# Designing an antibody Fv against a GspE N-terminal domain

The target is a type II secretion system protein GspE N-terminal domain-containing protein from Spirochaetota.

Target sequence: MKKIGELFIENKVLTQKELDSALKIQKSLDVKRPLGEILVDLGLITYDKLINYIDIQLKALEESIR

Starting Fv, each chain numbered sequentially: VH: QVQLVQSGAEVKKPGSSVKVSCEASGVTFDIYIDSWVRQAPGQGLEWMGGIAPIFGKANYAQKFQGRVTITADGLTSTVYMELSRLRSEDTAVYFCARLTLNVKTLPLKSIIWGQGTMVTVSA VL: DIQMTQSPSSLSASVGDRVTITCRASQSVKIKLNWYQQKPGKAPSLLIFSASSLYSGVPSRFSGSGSGTDFTLTISSLQPEDFATYYCQQILNMPYTFGQGTKVEIK

Here is the predicted structure of the unmutated complex.
Amino acid sequence: MKKIGELFIENKVLTQKELDSALKIQKSLDVKRPLGEILVDLGLITYDKLINYIDIQLKALEESIR
Amino acid sequence: QVQLVQSGAEVKKPGSSVKVSCEASGVTFDIYIDSWVRQAPGQGLEWMGGIAPIFGKANYAQKFQGRVTITADGLTSTVYMELSRLRSEDTAVYFCARLTLNVKTLPLKSIIWGQGTMVTVSA
Amino acid sequence: DIQMTQSPSSLSASVGDRVTITCRASQSVKIKLNWYQQKPGKAPSLLIFSASSLYSGVPSRFSGSGSGTDFTLTISSLQPEDFATYYCQQILNMPYTFGQGTKVEIK
Repeated sequence: MKKIGELFIENKVLTQKELDSALKIQKSLDVKRPLGEILVDLGLITYDKLINYIDIQLKALEESIR
Repeated sequence: QVQLVQSGAEVKKPGSSVKVSCEASGVTFDIYIDSWVRQAPGQGLEWMGGIAPIFGKANYAQKFQGRVTITADGLTSTVYMELSRLRSEDTAVYFCARLTLNVKTLPLKSIIWGQGTMVTVSA
Repeated sequence: DIQMTQSPSSLSASVGDRVTITCRASQSVKIKLNWYQQKPGKAPSLLIFSASSLYSGVPSRFSGSGSGTDFTLTISSLQPEDFATYYCQQILNMPYTFGQGTKVEIK
């Protein structure tokens, strides 16, 4: 299953530099938070876009299991 | 504590551009998003756009897309808003605002506003 | 864009009154909702963040409630310094839109 960050790179939603910086912030947090929520809080993506890509990710997983 | 100091008032002709600066005084290691908000005389607050300077990516309200450019200079701790093709309807006070996030948890920590910059567009 | 609608647009009240201002979002903003006070000629100031959290230094007569699409700012006992215009703002998605404002005037 592709991680949501990989989908964002492939679809040019984020640059690799932006993704790497967000992942570094994620690792530095005291409380574990999903990458998508961090991206929304930092203004890099909208919540609607996050939900759309989560749906794409889940649909791809469902197809691979069949 | 960080303070936001904006450039002075401007009088502009229709069709021209204006560039307003917002300088942060003080040192911070926090993550923040800087926004530009305007208020026409007697009107409400209107969010124009914002930038997370650590990423350098600006986002704009659809109304202003193509006319506004927001940039950040990390060396001078200054964020800029440039509005082009000015019209009389662009007469407003322009505020910068800094939304500071906690670096460990990312919840909102504070919001700090600049003093405002009056931009008057008249012939 | 998420539209924020405040009600009422204005109200008149006396010192000591309980004042309630509402804000409705066109879609869920979860609890990412701030309330501001603005006096003439000044920048807005934060009162409430995350729908219900009182910002440091703000008097306890101010309170916020709600989640999702419906939010309320309450002033339990209006004071002379509270005559101002109040704005809600969602900060879930850019653009971080404001309500149109509610002017609170002396009766």

The structures and binding effects that follow, however plausible, are computed rather than measured.

## Light-chain Q27K and M94T

The starting design, our first reference, has no reliable pose, so light-chain Gln27 (CDR-L1) and Met94 (CDR-L3) have no assignable partners. With Q27K and M94T, is the predicted binder better, worse or equivalent?

Result: Equivalent. The mutant finds no clear pose either, and the reference stays.

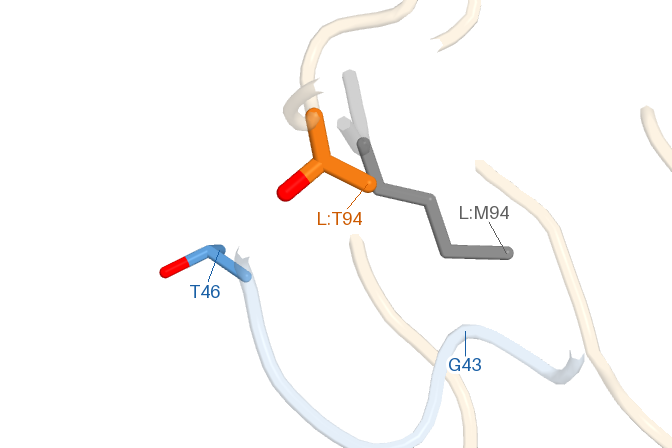
Light-chain M94T near target Gly43 and Thr46, with old side chains gray, new ones orange and target residues blue. Only one of the repeated predictions is pictured each time, with dashes for its possible hydrogen bonds; the description keeps to bonds found in a majority of the models.

## Heavy-chain I33T and L101F

Heavy-chain Ile33 (CDR-H1) and Leu101 (CDR-H3) likewise lack known partners. How do I33T and L101F compare with the reference?

Result: The mutant probably outperforms it, and takes its place. A pose emerges with both new residues against target Leu42. Threonine's methyl and phenylalanine's ring suit a leucine, though neither substitution can claim sole credit.

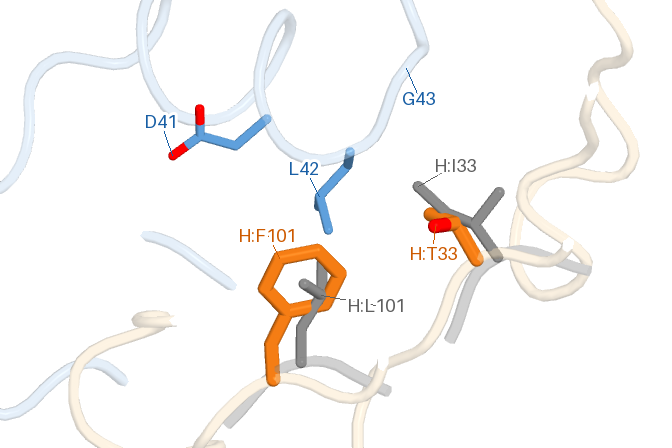
Heavy-chain I33T and L101F with target Asp41, Leu42 and Gly43.

## Heavy-chain L106I and light-chain Y96F

Heavy-chain Leu106 (CDR-H3) lies against target Leu29, Arg33, Ile38 and Leu42, with a backbone hydrogen bond to Arg33. Light-chain Tyr96 (CDR-L3) grazes target Val40 and Gly43. Do L106I and Y96F raise predicted binding?

Result: They don't; they lower it, and the pose becomes uncertain. Isoleucine's earlier branching or the lost tyrosine hydroxyl could be responsible.

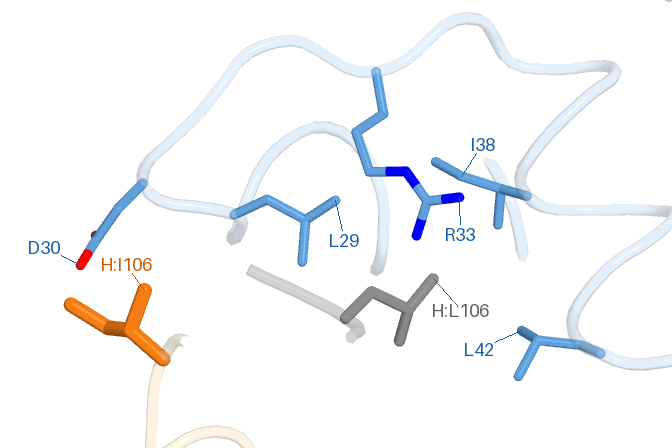
Heavy-chain L106I laid onto the earlier pose, with target Leu29, Arg33, Ile38 and Leu42.

## Light-chain L92I and Y96F

Light-chain Leu92 (CDR-L3) rests on target Tyr47, while Tyr96 skims target Val40 and Gly43. Would L92I with Y96F make the Fv bind better?

Result: No, it is predicted to bind worse, without a dependable pose. Y96F recurs, casting suspicion on the missing hydroxyl, but it is never tested alone.

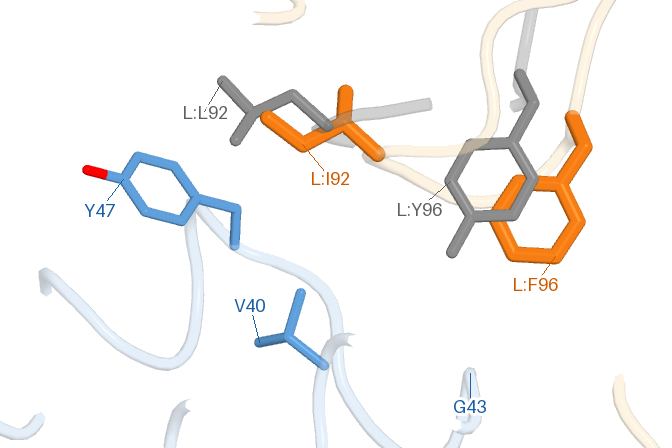
Light-chain L92I and Y96F with target Val40, Gly43 and Tyr47.

## Light-chain N93S and Y96Q

Light-chain Asn93 (CDR-L3) hydrogen-bonds to the backbone of target Tyr47 and Asp48, and to the Asp48 side chain. Pair N93S with Y96Q, which removes the ring beside target Val40: better, worse or equivalent?

Result: A worse binder in the model, with no settled pose. Serine may be too short to reproduce the amide's bonds, and losing the ring may also matter.

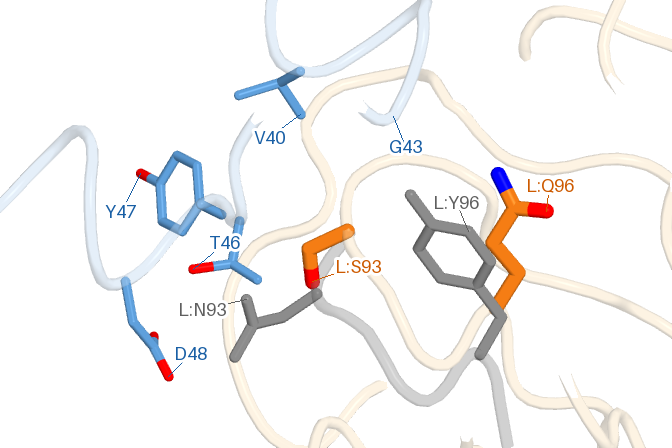
Light-chain N93S and Y96Q with target Val40, Gly43, Tyr47 and Asp48.

## Heavy-chain T105D and light-chain N93D

Heavy-chain Thr105 (CDR-H3) brushes target Leu29, Val31 and Arg33; light-chain Asn93 bonds to target Tyr47 and Asp48. How do T105D and N93D fare against the reference?

Result: They probably underperform it, and the pose is unresolved. Aspartate at light-chain 93 lacks the amide's hydrogen-bond donor and would face negatively charged target Asp48, a plausible cause, though T105D may contribute.

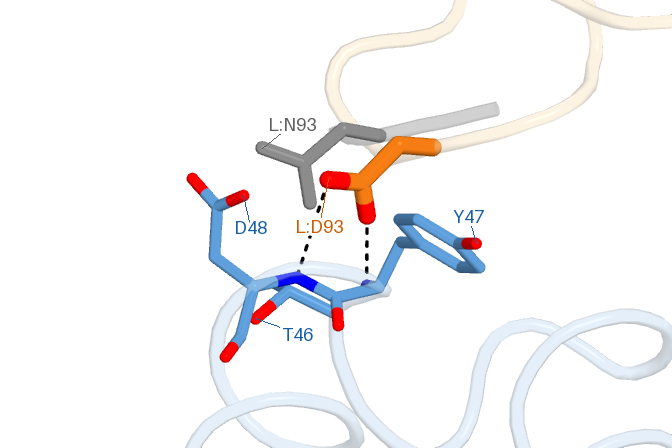
Light-chain N93D with target Thr46, Tyr47 and Asp48.

## Heavy-chain I54E and L106F

Heavy-chain Ile54 (CDR-H2) has no lasting target contact, whereas Leu106 meets target Leu29, Arg33, Ile38 and Leu42. Do I54E and L106F raise predicted binding?

Result: They do, and both are kept. Phe106 spreads across target Ile25, Leu29, Ile38, Asp41 and Leu42, a largely hydrophobic patch suited to a ring. Heavy-chain Lys57 gains a salt bridge to target Glu18 and a hydrogen bond to the Leu44 backbone. Heavy-chain Phe101 trades target Leu42 for Asp41, and heavy-chain Ile31 also leaves Leu42. Glu54 makes no lasting contact but could help indirectly.

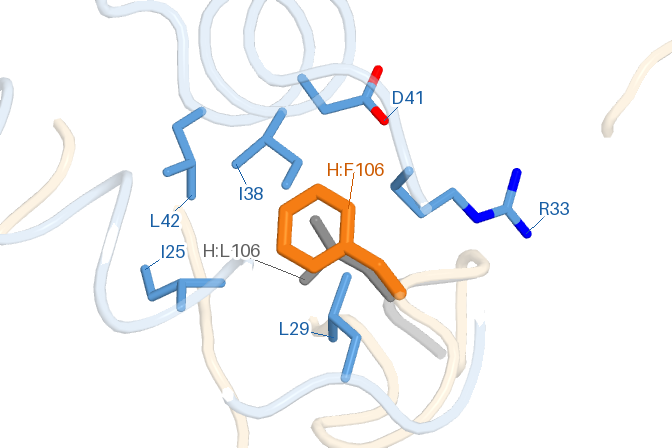
Heavy-chain L106F with target Ile25, Leu29, Arg33, Ile38, Asp41 and Leu42.

## Heavy-chain N102D and F106L

Heavy-chain Asn102 (CDR-H3) has no consistent partner, and Phe106 covers the patch around target Ile38. Does N102D with the reversion F106L improve binding?

Result: No, predicted binding stays about the same, so the reference stands. Leu106 contacts target Leu29, Arg33 and Ile38, while Asp102 finds no partner. Heavy-chain Lys57 loses its bond to target Leu44, and heavy-chain Phe101 leaves Asp41. The ring appears dispensable, unless N102D compensates.

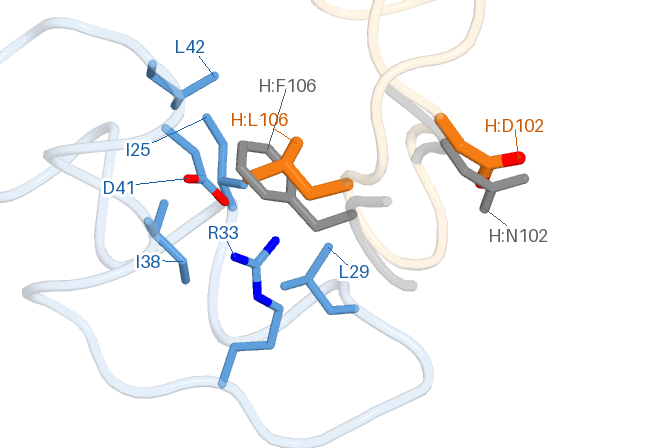
Heavy-chain F106L and N102D with target Ile25, Leu29, Arg33, Ile38, Asp41 and Leu42.

## Heavy-chain T33N and N59D

Heavy-chain Thr33 touches target Leu42, and heavy-chain Asn59 (CDR-H2) hydrogen-bonds to the target Gly43 backbone. Are T33N and N59D better, worse or equivalent?

Result: Far worse by prediction, with no trustworthy pose. Asparagine lacks threonine's methyl, and aspartate cannot donate a hydrogen bond to a backbone carbonyl; either could explain the drop.

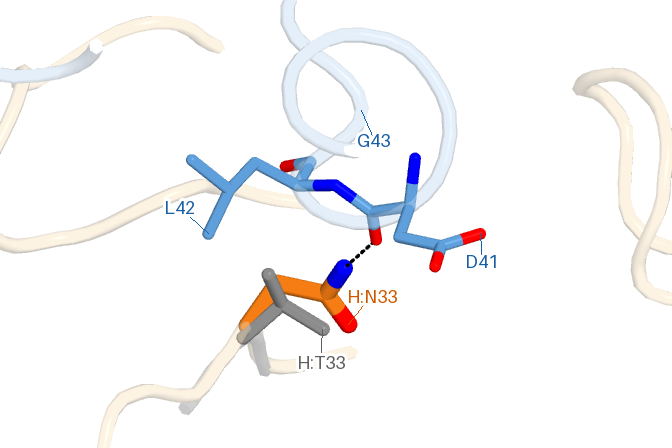
Heavy-chain T33N with target Asp41, Leu42 and Gly43.

## Heavy-chain N59R and light-chain L92V

Heavy-chain Asn59 holds the target Gly43 backbone, and light-chain Leu92 leans on target Tyr47. Where do N59R and L92V stand against the reference?

Result: Probably far below it, and no pose is clear. Arginine can donate hydrogen bonds but may be too long here, while valine may fall short of Tyr47.

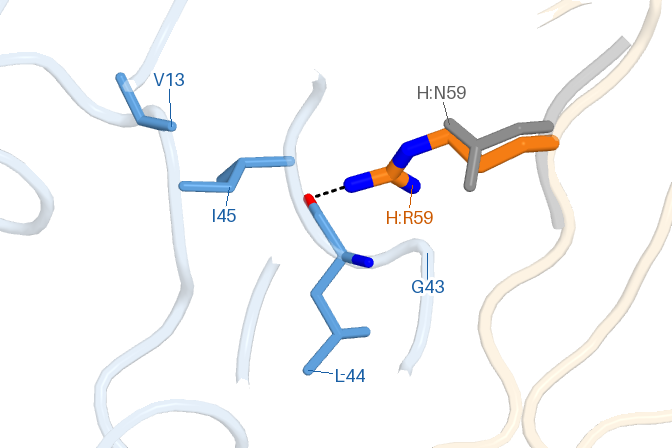
Heavy-chain N59R with target Val13, Gly43, Leu44 and Ile45.

## Heavy-chain F106T and light-chain K32T

Heavy-chain Phe106 occupies the hydrophobic patch, and light-chain Lys32 (CDR-L1) forms a salt bridge with target Asp41. Do F106T and K32T raise predicted binding?

Result: They don't; it is flat, and the reference stays. The pose shifts: Thr106 has no stable contact, and light-chain Thr32 meets target Tyr47. Heavy-chain Leu99, Phe101 and Leu108 pick up target Asp41, Leu42 and Val31, respectively, perhaps offsetting the losses, which include heavy-chain Lys57's contacts with target Val13 and Leu44 and Asn59's bond to Gly43.

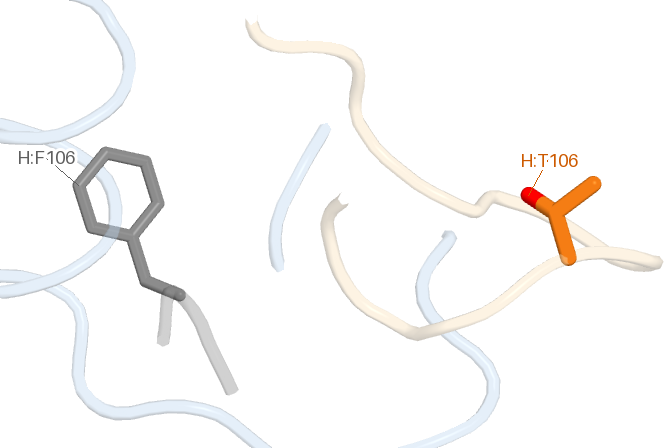
Heavy-chain F106T, with the old binder laid onto the new pose and no target residue close enough to draw.

## Heavy-chain T28S and I111V

Neither heavy-chain Thr28 (CDR-H1) nor Ile111 (CDR-H3) touches the target consistently. Do T28S and I111V, each removing a methyl, make the Fv bind better?

Result: Yes, predicted binding goes up, and this becomes the reference. Neither new residue engages the target, so contacts do not explain the gain.

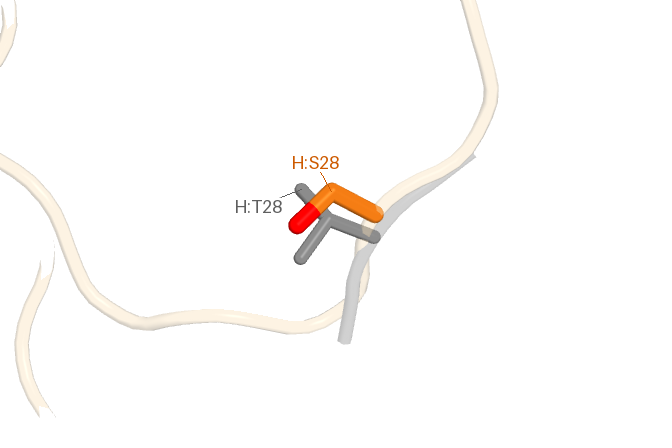
Heavy-chain T28S, with no target residue close enough to draw.

## Heavy-chain P107R and light-chain K30L

Heavy-chain Pro107 (CDR-H3) grazes target Arg33, and light-chain Lys30 (CDR-L1) just reaches target Tyr47. With P107R and K30L, is the binder better, worse or equivalent?

Result: Better in the model, and both carry forward. Leu30 settles against Tyr47, whose ring suits a nonpolar neighbor. Arg107 still only grazes Arg33, and heavy-chain Thr105 loses a backbone hydrogen bond to that residue. Either substitution could supply the gain.

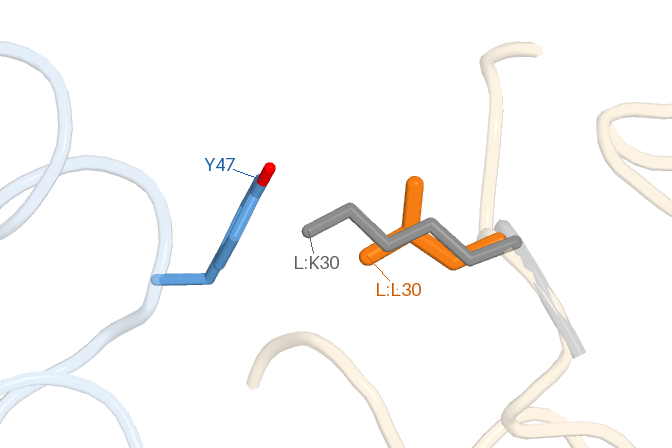
Light-chain K30L with target Tyr47.

## Light-chain L30K and M94Q

Light-chain Leu30 sits against target Tyr47, and light-chain Met94 against target Gly43 and Thr46. How do L30K and M94Q compare with the reference?

Result: They probably match it and are not kept. Lys30 both touches and hydrogen-bonds to Tyr47, suggesting leucine is not essential. Gln94 only skims Gly43 and Thr46, and heavy-chain Phe55 loses target Leu42.

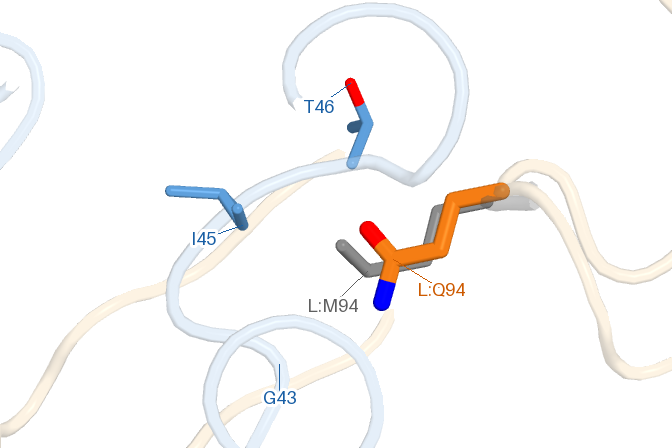
Light-chain M94Q with target Gly43, Ile45 and Thr46.

## Heavy-chain F55L and light-chain L92M

Heavy-chain Phe55 (CDR-H2) nestles among target Glu18, Ser21, Ile25, Leu42 and Leu44; light-chain Leu92 contacts target Tyr47. Do F55L and L92M raise predicted binding?

Result: They don't; they lower it sharply. Met92 keeps Tyr47, but Leu55 retains only Leu42. Heavy-chain Lys57 swaps its salt bridge with target Glu18 for a backbone hydrogen bond and leaves Leu44, while light-chain Asn93 loses the target Asp48 backbone. The smaller leucine probably underfills the ring's site, though L92M may share the blame.

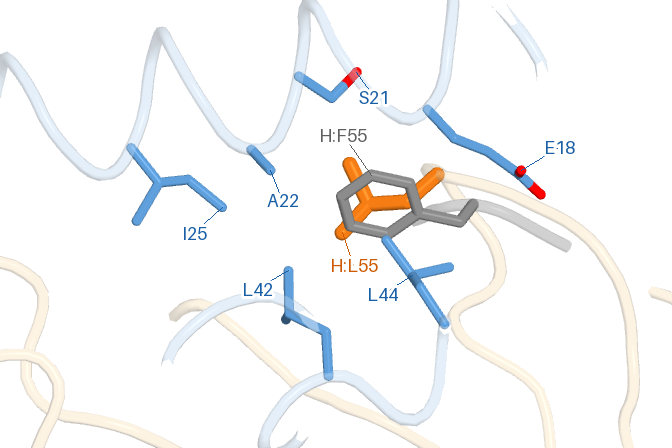
Heavy-chain F55L with target Glu18, Ser21, Ile25, Leu42 and Leu44.

## Heavy-chain I31F and T33W

In CDR-H1, heavy-chain Ile31 touches target Ile25, and heavy-chain Thr33 touches target Leu42. Do I31F and T33W improve binding?

Result: No, the mutant is predicted to bind far worse. Phe31 keeps Ile25, while Trp33 meets Gly43 instead of Leu42. The added bulk may fit poorly at either position.

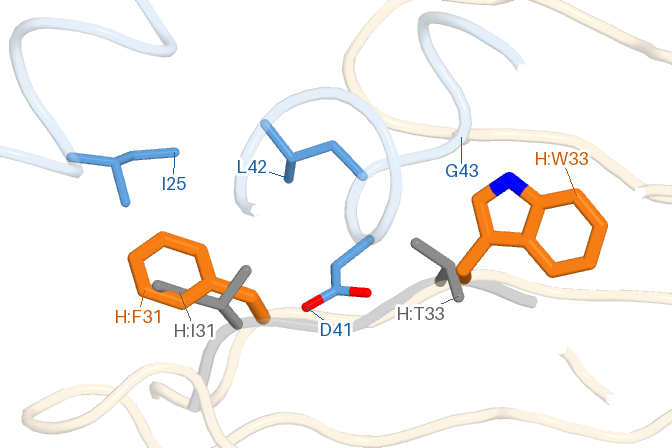
Heavy-chain I31F and T33W with target Ile25, Asp41, Leu42 and Gly43.

## What this target wants from a binder

The best design carries heavy-chain T28S, I33T, I54E, L101F, L106F, P107R and I111V, plus light-chain K30L. It is predicted to bind far better than the start, with moderate confidence in the interface.

Final sequence: VH: QVQLVQSGAEVKKPGSSVKVSCEASGVSFDIYTDSWVRQAPGQGLEWMGGIAPEFGKANYAQKFQGRVTITADGLTSTVYMELSRLRSEDTAVYFCARLTFNVKTFRLKSVIWGQGTMVTVSA VL: DIQMTQSPSSLSASVGDRVTITCRASQSVLIKLNWYQQKPGKAPSLLIFSASSLYSGVPSRFSGSGSGTDFTLTISSLQPEDFATYYCQQILNMPYTFGQGTKVEIK

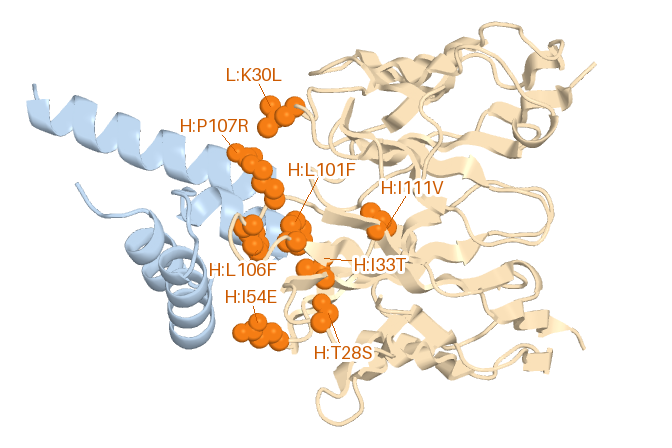
The final complex, with the target pale blue, the binder pale orange and side chains that differ from the start as orange spheres.

The predictions favor nonpolar cover for the target surface around Ile25, Ile38 and Leu42. On the heavy chain, that means an aromatic ring at 55, compact Ile31 and Thr33, and Phe101 beside target Asp41. Phe106 covers this surface broadly, although mutants with leucine or threonine there hold level.

Around that patch, they favor matched polar partners: heavy-chain Lys57 for target Glu18, heavy-chain Asn59 for the Gly43 backbone, and light-chain Asn93 for Tyr47 and Asp48. Heavy-chain Lys104 adds a backbone bond to target Asp30. Light-chain Lys32 pairs with target Asp41 but appears replaceable. Target Tyr47 takes leucine at light-chain 92 and leucine or lysine at light-chain 30, with light-chain Met94 covering nearby Gly43 and Thr46.

Since every substitution is tested with a partner, the cautions are tentative. The predictions argue against shrinking heavy-chain Phe55, placing large rings at heavy-chain 31 and 33, putting a charge at heavy-chain 59, or replacing light-chain Leu92, Asn93 or Tyr96.